# Substitutions in a minibinder against an alphaproteobacterial thioesterase

Target, a thioesterase from Alphaproteobacteria: MTRRNVGGLLPAFDQEGWFRSRPITVPREWIDYNGHMNMAYYNRVCDLGVDDLFDHIGIGAAYRDTRNLSIYTAEFHTRFLREVMEGETLIVATQLLDHDEKRLHVFQEVRQADEGWIAATGEGLCLHVDMSGPRVAPFPRDIAKTIAELAERQADLPQPGAAGGQIGISRRPGPARGQS

Starting minibinder: MSDENKEPVMRQYSALDKDGKLVPYYVGYYNPPGEPLPPVDWEALEEEARKKGLILLPPDKLEKFLDDNS

Structure prediction before any mutation:
């Protein structure tokens, strides 16, 4: 009667405080002629990883479907650091670097799940959008509270060295963003 | 990926097509391994997009575009 649990790890914070996605196994369909994961699928992996974070904080697909609110990516930078083979298992670790009432600044590492090496990084600026316009709009109070809790939970994480310094939230009158 | 000891990099932005619809705009290049990404030359990117019939929207202009159309 007891069902065997054969699923992967659920999304969760790791010991350092990064939010870790479910495992993503690289299928043959993502492999190019040279036997490596095609570069287009690194962005897909980043999307799958951030979707797990967004589901965790209540701004994923159900959020759009029930509240007509969503997240647009205004800017995203991907660095491709190491080739990935068919059958590799990947984990996306995500850190919220900054936020305000309507924006998120996120950084992601695409990690090989067992060995921990970094295959790619992603860095993005996201806008909160009311789809009825569409227009940029503040997060609802319940969501803003959850984002603030995420930010507090990750407050002691160091800024990643690979963060490029080109993406961020500008605030008037422009005090310097954290250290460069 | 390149075996020439270079890191491929992709930058994604938004642009408007000729019908005024938002579309993704991708810029690819190679960066020396481990080095910071260079600053974005917005004027050059806007000109290259214009040659393709697109109006590039840097992040601040995308936000303004969305606000103005609400």
């Amino acid at each position: 009667m007891t069902r065997r649990n054969v699923g992967g790890l659920l999304p969760a914070f790791d010991q350092e405080g990064w939010f870790r996605s479910r495992p993503i196994t690289v299928p043959r369909e993502w492999i190019d002629y040279n036997g490596h994961m095609n570069m287009a699928y690194y962005n897909r992996v980043c999307d799958l990883g951030v979707d797990d974070l967004f589901d965790h904080i209540g701004i994923g697909a159900a959020y759009r479907d029930t509240r007509n609110l969503s997240i647009y990516t205004a800017e995203f930078h991907t660095r491709f650091l190491r080739e990935v083979m068919e059958g590799e298992t990947l984990i996306v670790a995500t850190q919220l670097l900054d936020h305000d009432e309507k924006r998120l600044h996120v950084f992601q590492e695409v990690r090989q799940a067992d060995e921990g090496w970094i295959a790619a990084t992603g860095e993005g600026l996201c806008l909160h959008v009311d789809m009825s316009g569409p227009r940029v709009a503040p997060f609802p109070r319940d969501i803003a509270k959850t984002i603030a809790e995420l930010a507090e939970r990750q407050a002691d994480l160091p800024q990643p060295g690979a963060a490029g310094g080109q993406i961020g939230i500008s605030r008037r009158p422009g005090p310097a963003r954290g250290q460069s | 990926m390149s075996d020439e000891n270079k890191e491929p990099v992709m930058r994604q932005y938004s642009a408007l097509d000729k019908d005024g619809k938002l579309v993704p705009y991708y810029v690819g290049y190679y960066n020396p391994p481990g080095e910071p990404l260079p600053p974005v030359d917005w004027e050059a990117l806007e000109e290259e997009a214009r040659k393709k019939g697109l109006i590039l929207l840097p992040p601040d202009k995308l936000e303004k575009f969305l606000d103005d159309n609400s």

All structures and changes in binding described here were predicted, and none was measured.

## 1. Positions 13 and 63

With tyrosine 13 to phenylalanine and glutamate 63 to leucine, the working design was predicted to remain the better binder. Phe13, on the binder's first strand, still lay against the target's Glu75. Leu63, on its second helix, gave up glutamate's salt bridges to the target's Lys102 and Arg103, the likelier cost.

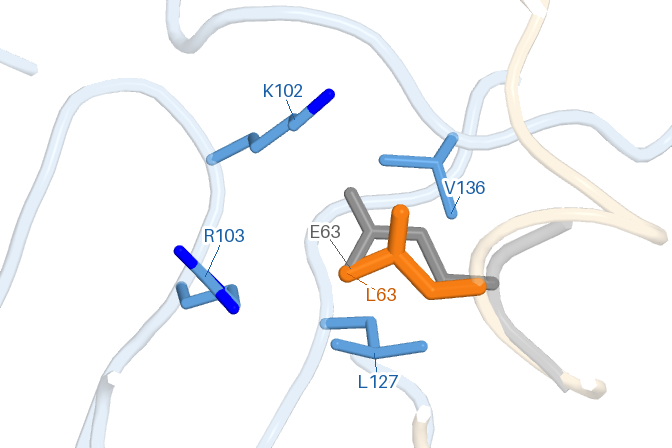
Glutamate 63 to leucine near target Lys102 and Arg103, with the old side chain gray, the new one orange and target residues blue. In every panel, a dashed line is a polar contact in that particular model; the text goes by what most predictions agree on, which may be fewer bonds.

## 2. Positions 59 and 66

Much weaker binding was computed for proline 59 to aspartate with leucine 66 to alanine. The variant could not be placed reliably, so any explanation is inferred. Aspartate would bring a like charge toward the target's Glu75, while alanine would shorten a helix side chain that had rested on the target's Tyr72, Pro134 and Val136.

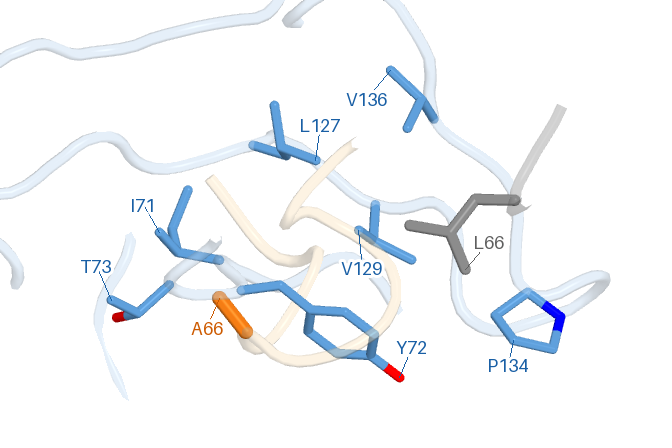
Leucine 66 to alanine, laid onto the earlier pose near target Tyr72, Pro134 and Val136.

## 3. Positions 38, 59 and 63

Given proline 38 to leucine, proline 59 to leucine and glutamate 63 to arginine, the binder was expected to bind far worse. No dependable pose emerged. Arg63 might be repelled by the target's Lys102 and Arg103, though losing either proline could also have mattered.

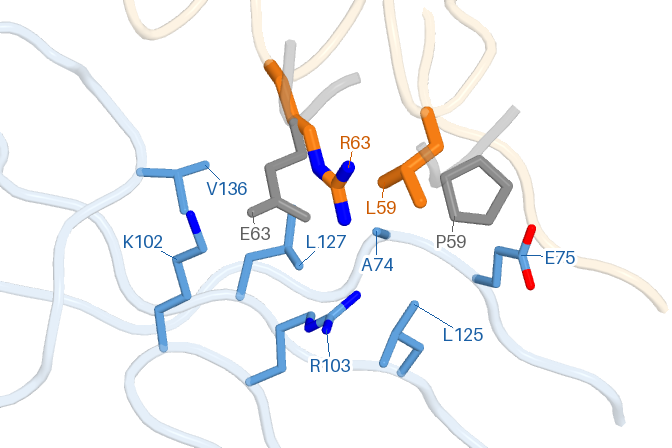
Glutamate 63 to arginine and proline 59 to leucine, with target Glu75, Lys102 and Arg103.

## 4. Positions 13 and 37

With tyrosine 13 to lysine and leucine 37 to aspartate, engagement with the target likely faded sharply. The variant's placement was uncertain. Charges had replaced the binder's ring beside target Glu75 and its loop leucine against target His77 and Arg79, and their effects could not be separated here.

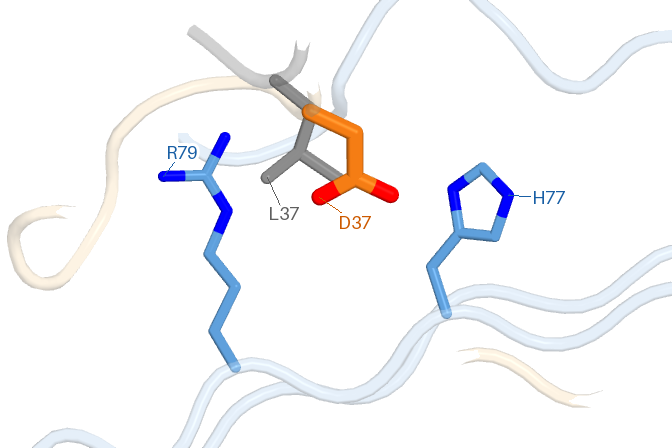
Leucine 37 to aspartate, laid onto the earlier pose beside target His77 and Arg79.

## 5. Positions 14 and 63

Against serine 14 to alanine with glutamate 63 to arginine, the working design was predicted to be much the better binder. Again there was no trustworthy pose. The binder's Ser14 had only grazed the target, so suspicion fell on the charge reversal shared with variant 3.

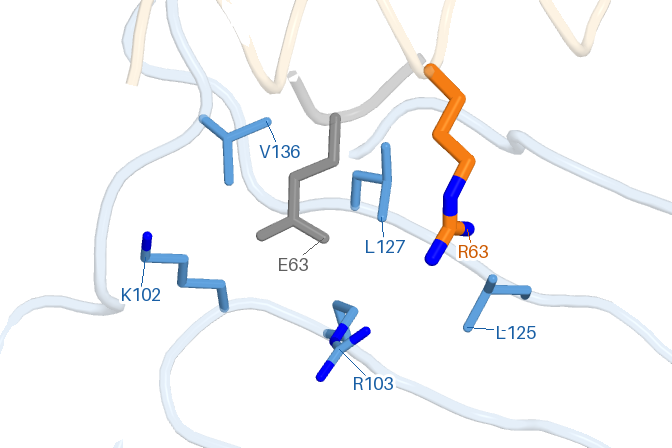
Glutamate 63 to arginine near target Lys102, Arg103 and Val136.

## 6. Positions 1 and 37

Essentially unaltered binding was computed for methionine 1 to valine with leucine 37 to aspartate, and neither was kept. The binder's first residue made no lasting contact either way. Asp37 traded leucine's packing for a hydrogen bond to the target's His77 and a salt bridge to its Arg79. This tolerance suggested that Lys13 had been the main trouble in variant 4.

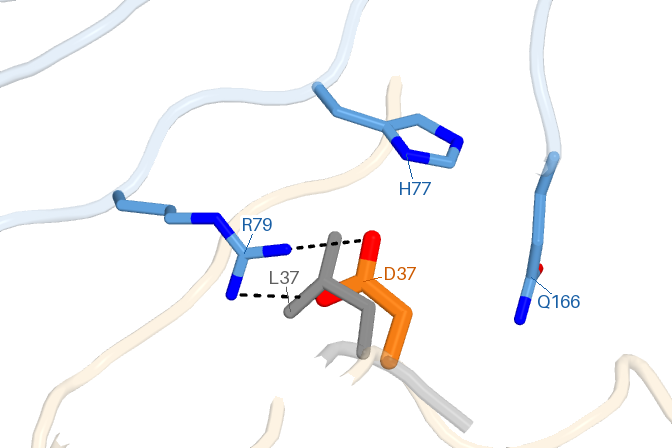
Leucine 37 to aspartate with target His77 and Arg79.

## 7. Positions 26 and 63

After tyrosine 26 to proline and glutamate 63 to alanine, the binder was expected to bind worse. Ala63 could not pair with the target's Lys102 or Arg103. Pro26 lost a faint contact with the target's Asn43 and may also have disturbed the binder's second strand, since proline lacks a backbone NH.

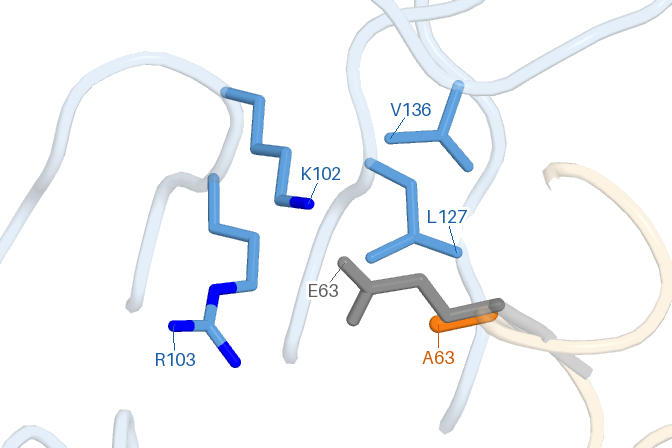
Glutamate 63 to alanine near target Lys102 and Arg103.

## 8. Positions 8 and 62

With proline 8 to leucine and leucine 62 to phenylalanine, engagement likely intensified, and this variant became the working design. Leu8 preserved the first strand's backbone hydrogen bond and packing with the target's Phe80 while also reaching its Met39. On the helix, Phe62 added the target's Tyr72 to existing contacts with Ala74 and Leu127. Both plausibly buried more hydrophobic surface, though neither was tested alone.

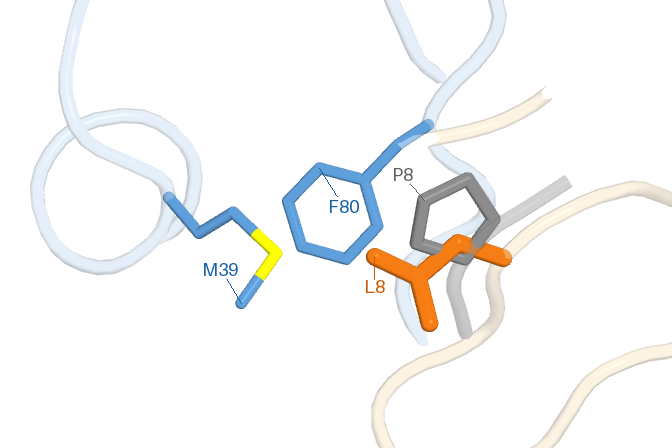
Proline 8 to leucine with target Met39 and Phe80.

## 9. Positions 9 and 11

The working design was predicted to outperform a variant carrying valine 9 to threonine and arginine 11 to phenylalanine. Phe11 kept contact with the target's His77, and Thr9 settled against its Arg79. However, the binder's Glu7 and Leu37 lost their packing with Arg79, and its Glu35 lost a backbone hydrogen bond there, perhaps outweighing the gain.

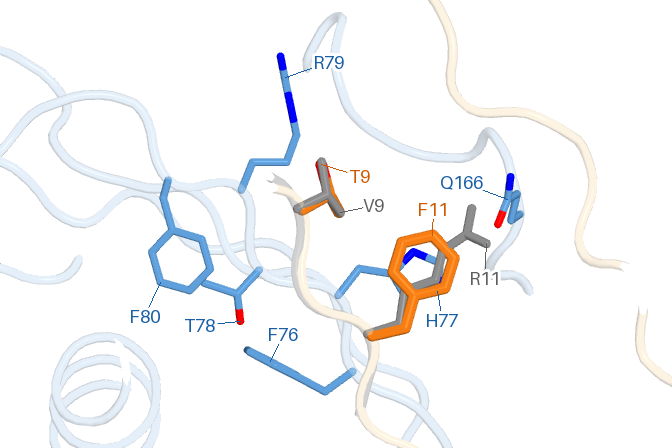
Arginine 11 to phenylalanine and valine 9 to threonine, with target His77 and Arg79.

## 10. Positions 12, 37 and 39

Weaker binding was computed for glutamine 12 to asparagine, leucine 37 to isoleucine and proline 39 to leucine. Asn12 retained its backbone pairing with the target's Phe76, and Leu39 only brushed the target. Ile37 lost a backbone hydrogen bond to the target's Gln166, but the binder's Val40 gained one. These small shifts did not clearly explain the result.

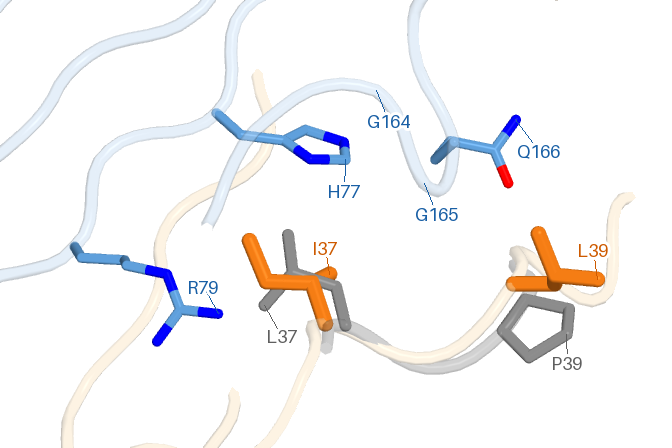
Leucine 37 to isoleucine and proline 39 to leucine, with target His77, Arg79 and Gln166.

## 11. Positions 7 and 8

With glutamate 7 to glutamine and leucine 8 to isoleucine, the binder was expected to bind worse. The working design's Glu7 formed a salt bridge with the target's Arg79, where neutral Gln7 offered only a hydrogen bond. Ile8 kept leucine's partners, although its branch near the backbone may have fitted less well.

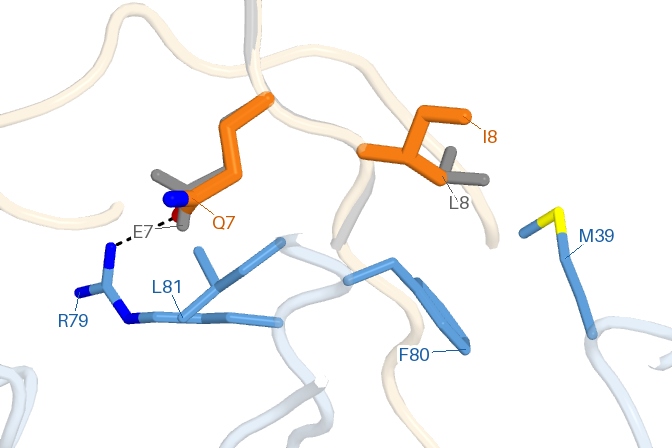
Leucine 8 to isoleucine and glutamate 7 to glutamine, with target Met39, Arg79 and Phe80.

## 12. Positions 12 and 67

Engagement likely strengthened with glutamine 12 to methionine and aspartate 67 to asparagine, and both were carried forward. Met12 kept its hold on the target's Phe76 and extended its nonpolar side chain to Thr73. On the helix, Asn67 hydrogen-bonded to the backbone of the target's Val136, which aspartate had only skimmed. An amide can donate such a bond, whereas a carboxylate cannot. Either substitution could have supplied the gain.

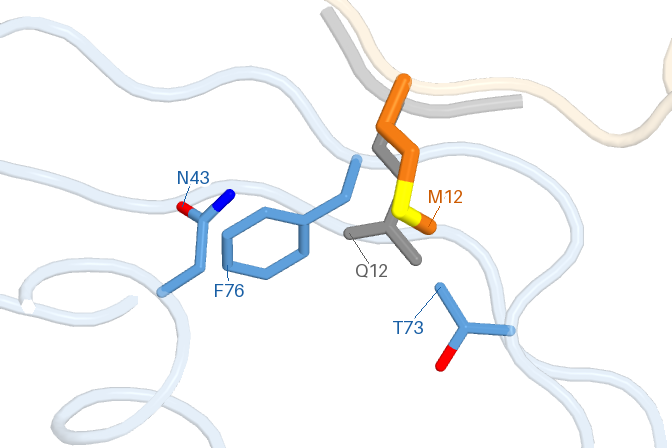
Glutamine 12 to methionine with target Thr73 and Phe76.

## 13. Positions 37, 40 and 63

Against leucine 37 to alanine, valine 40 to aspartate and glutamate 63 to leucine, the working design was predicted to stay the better binder. Ala37 lost touch with the target. Asp40 hydrogen-bonded to the target's Gln166 but sat near the like charge of its Glu75. Leu63 gained contact with the target's Leu127 while forfeiting the Lys102 salt bridge. Each substitution thus had a plausible cost.

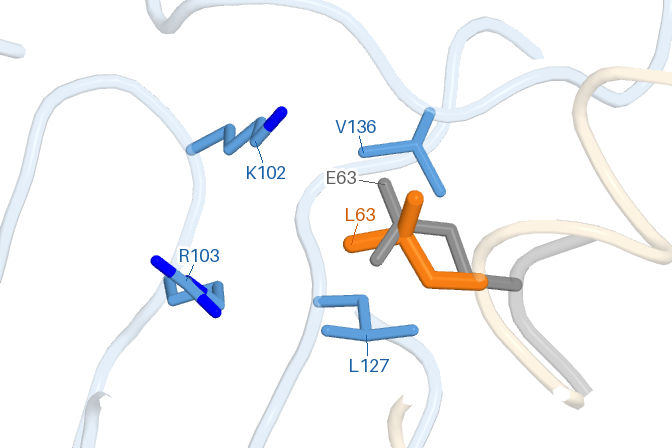
Glutamate 63 to leucine with target Lys102, Leu127 and Val136.

## 14. Positions 7, 39 and 67

Far weaker binding was computed for glutamate 7 to tyrosine, proline 39 to asparagine and asparagine 67 to valine. Tyr7 lost the salt bridge to the target's Arg79 and the packing against its Leu81, and Val67 could not hydrogen-bond to the target's Val136 through its side chain. Asn39 stayed peripheral, so those losses seemed the likelier cause.

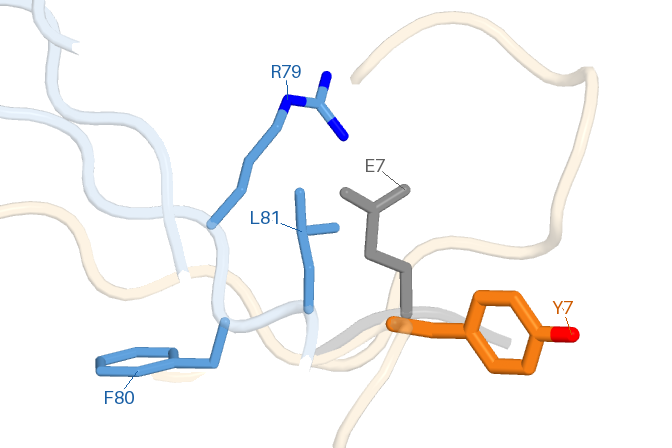
Glutamate 7 to tyrosine near target Arg79, Phe80 and Leu81.

## 15. Positions 7, 28 and 31

With glutamate 7 to aspartate, glycine 28 to proline and asparagine 31 to alanine, the binder was expected to bind better, and this became the working design. The shorter Asp7 kept the salt bridge to the target's Arg79. On the second strand, Pro28 made no lasting target contact and Ala31 only grazed Arg79. Elsewhere, the binder's Val9 and the backbone of its Pro32 engaged Arg79, and its Arg11 hydrogen-bonded to the target's Gln166, although Met12 left Thr73. The benefit may therefore have been indirect.

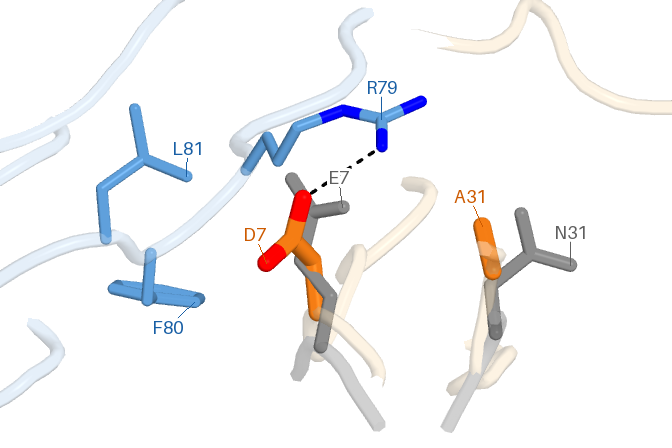
Glutamate 7 to aspartate and asparagine 31 to alanine, with target Arg79 and Leu81.

## 16. Positions 8 and 63

Engagement likely fell steeply with leucine 8 to isoleucine and glutamate 63 to serine. Ile8 again kept leucine's contacts, but Ser63 lost the salt bridge to the target's Lys102 and most contact with its Val136. The binder's Arg11 and Leu37 also let go of the target's Gln166.

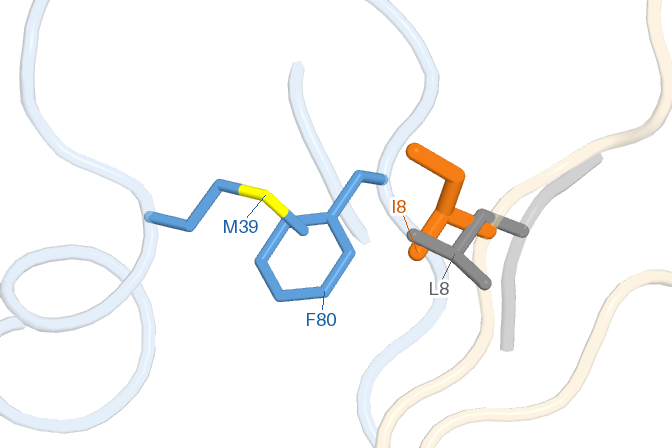
Leucine 8 to isoleucine with target Met39 and Phe80.

## 17. Positions 36 and 63

The working design was predicted to outperform the variant with proline 36 to histidine and glutamate 63 to tyrosine. In the loop, His36 gained hydrogen bonds to the backbone of the target's Gly161 and Ala162, but the binder's Arg11, Pro38 and Val40 lost hold of the target's Gln166. Tyr63 hydrogen-bonded to the target's Lys102, perhaps a poor replacement for a salt bridge.

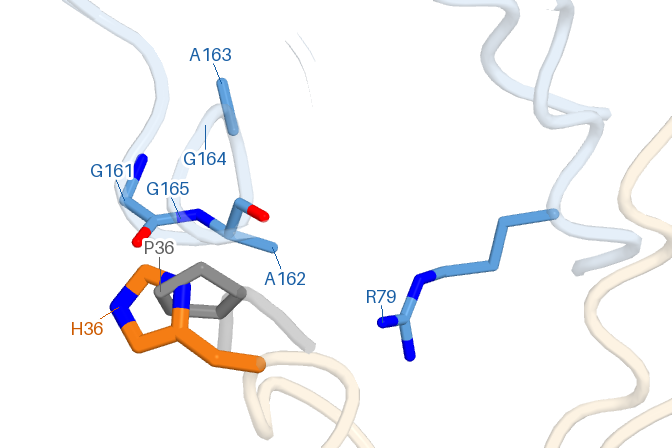
Proline 36 to histidine with target Gly161, Ala162 and Ala163.

## What the predictions favor

Variant 15 was the best overall, with a confidently modelled interface and far better predicted binding than the starting design.

Final minibinder: MSDENKDLVMRMYSALDKDGKLVPYYVPYYAPPGEPLPPVDWEALEEEARKKGLILLPPDKFEKFLNDNS

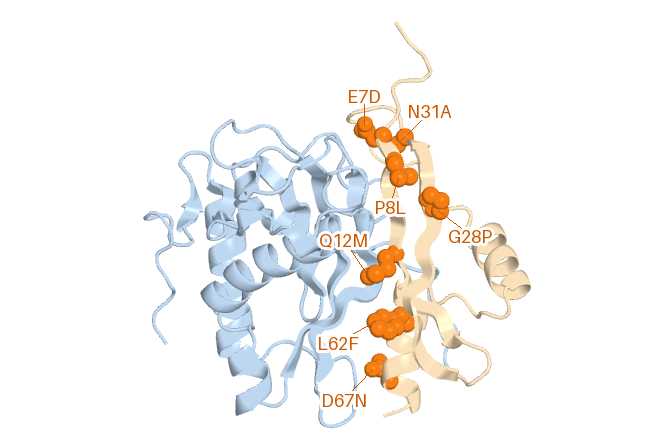
The final complex, with the target pale blue, the binder pale orange and side chains that differ from the start as orange spheres.

The predictions favor a binder strand paired, through the backbones of residues 8, 10 and 12, with the target's Phe80, Thr78 and Phe76. Its preferred side chains were an acid at 7 for target Arg79, leucine at 8 for Met39 and Phe80, arginine at 11 for His77 and Gln166, methionine at 12 for Phe76, and tyrosine at 13 beside Glu75. The binder's loop added contacts with Arg79 and Gln166, and tolerated leucine or aspartate at 37.

On the helix, they favor proline at 59, phenylalanine at 62 and leucine at 66 over the target surface that includes Tyr72, Ala74, Leu127 and Val136. Alongside these belong glutamate at 63 for target Lys102 and asparagine at 67 for the Val136 backbone.

Substitutions always came in groups, so individual preferences remain inferences. The clearest thing to avoid was removing the negative charge at binder position 7 or 63, since every such variant was predicted to bind worse. Isoleucine at 8, lysine at 13, and aspartate at 59 combined with alanine at 66 were also disfavored.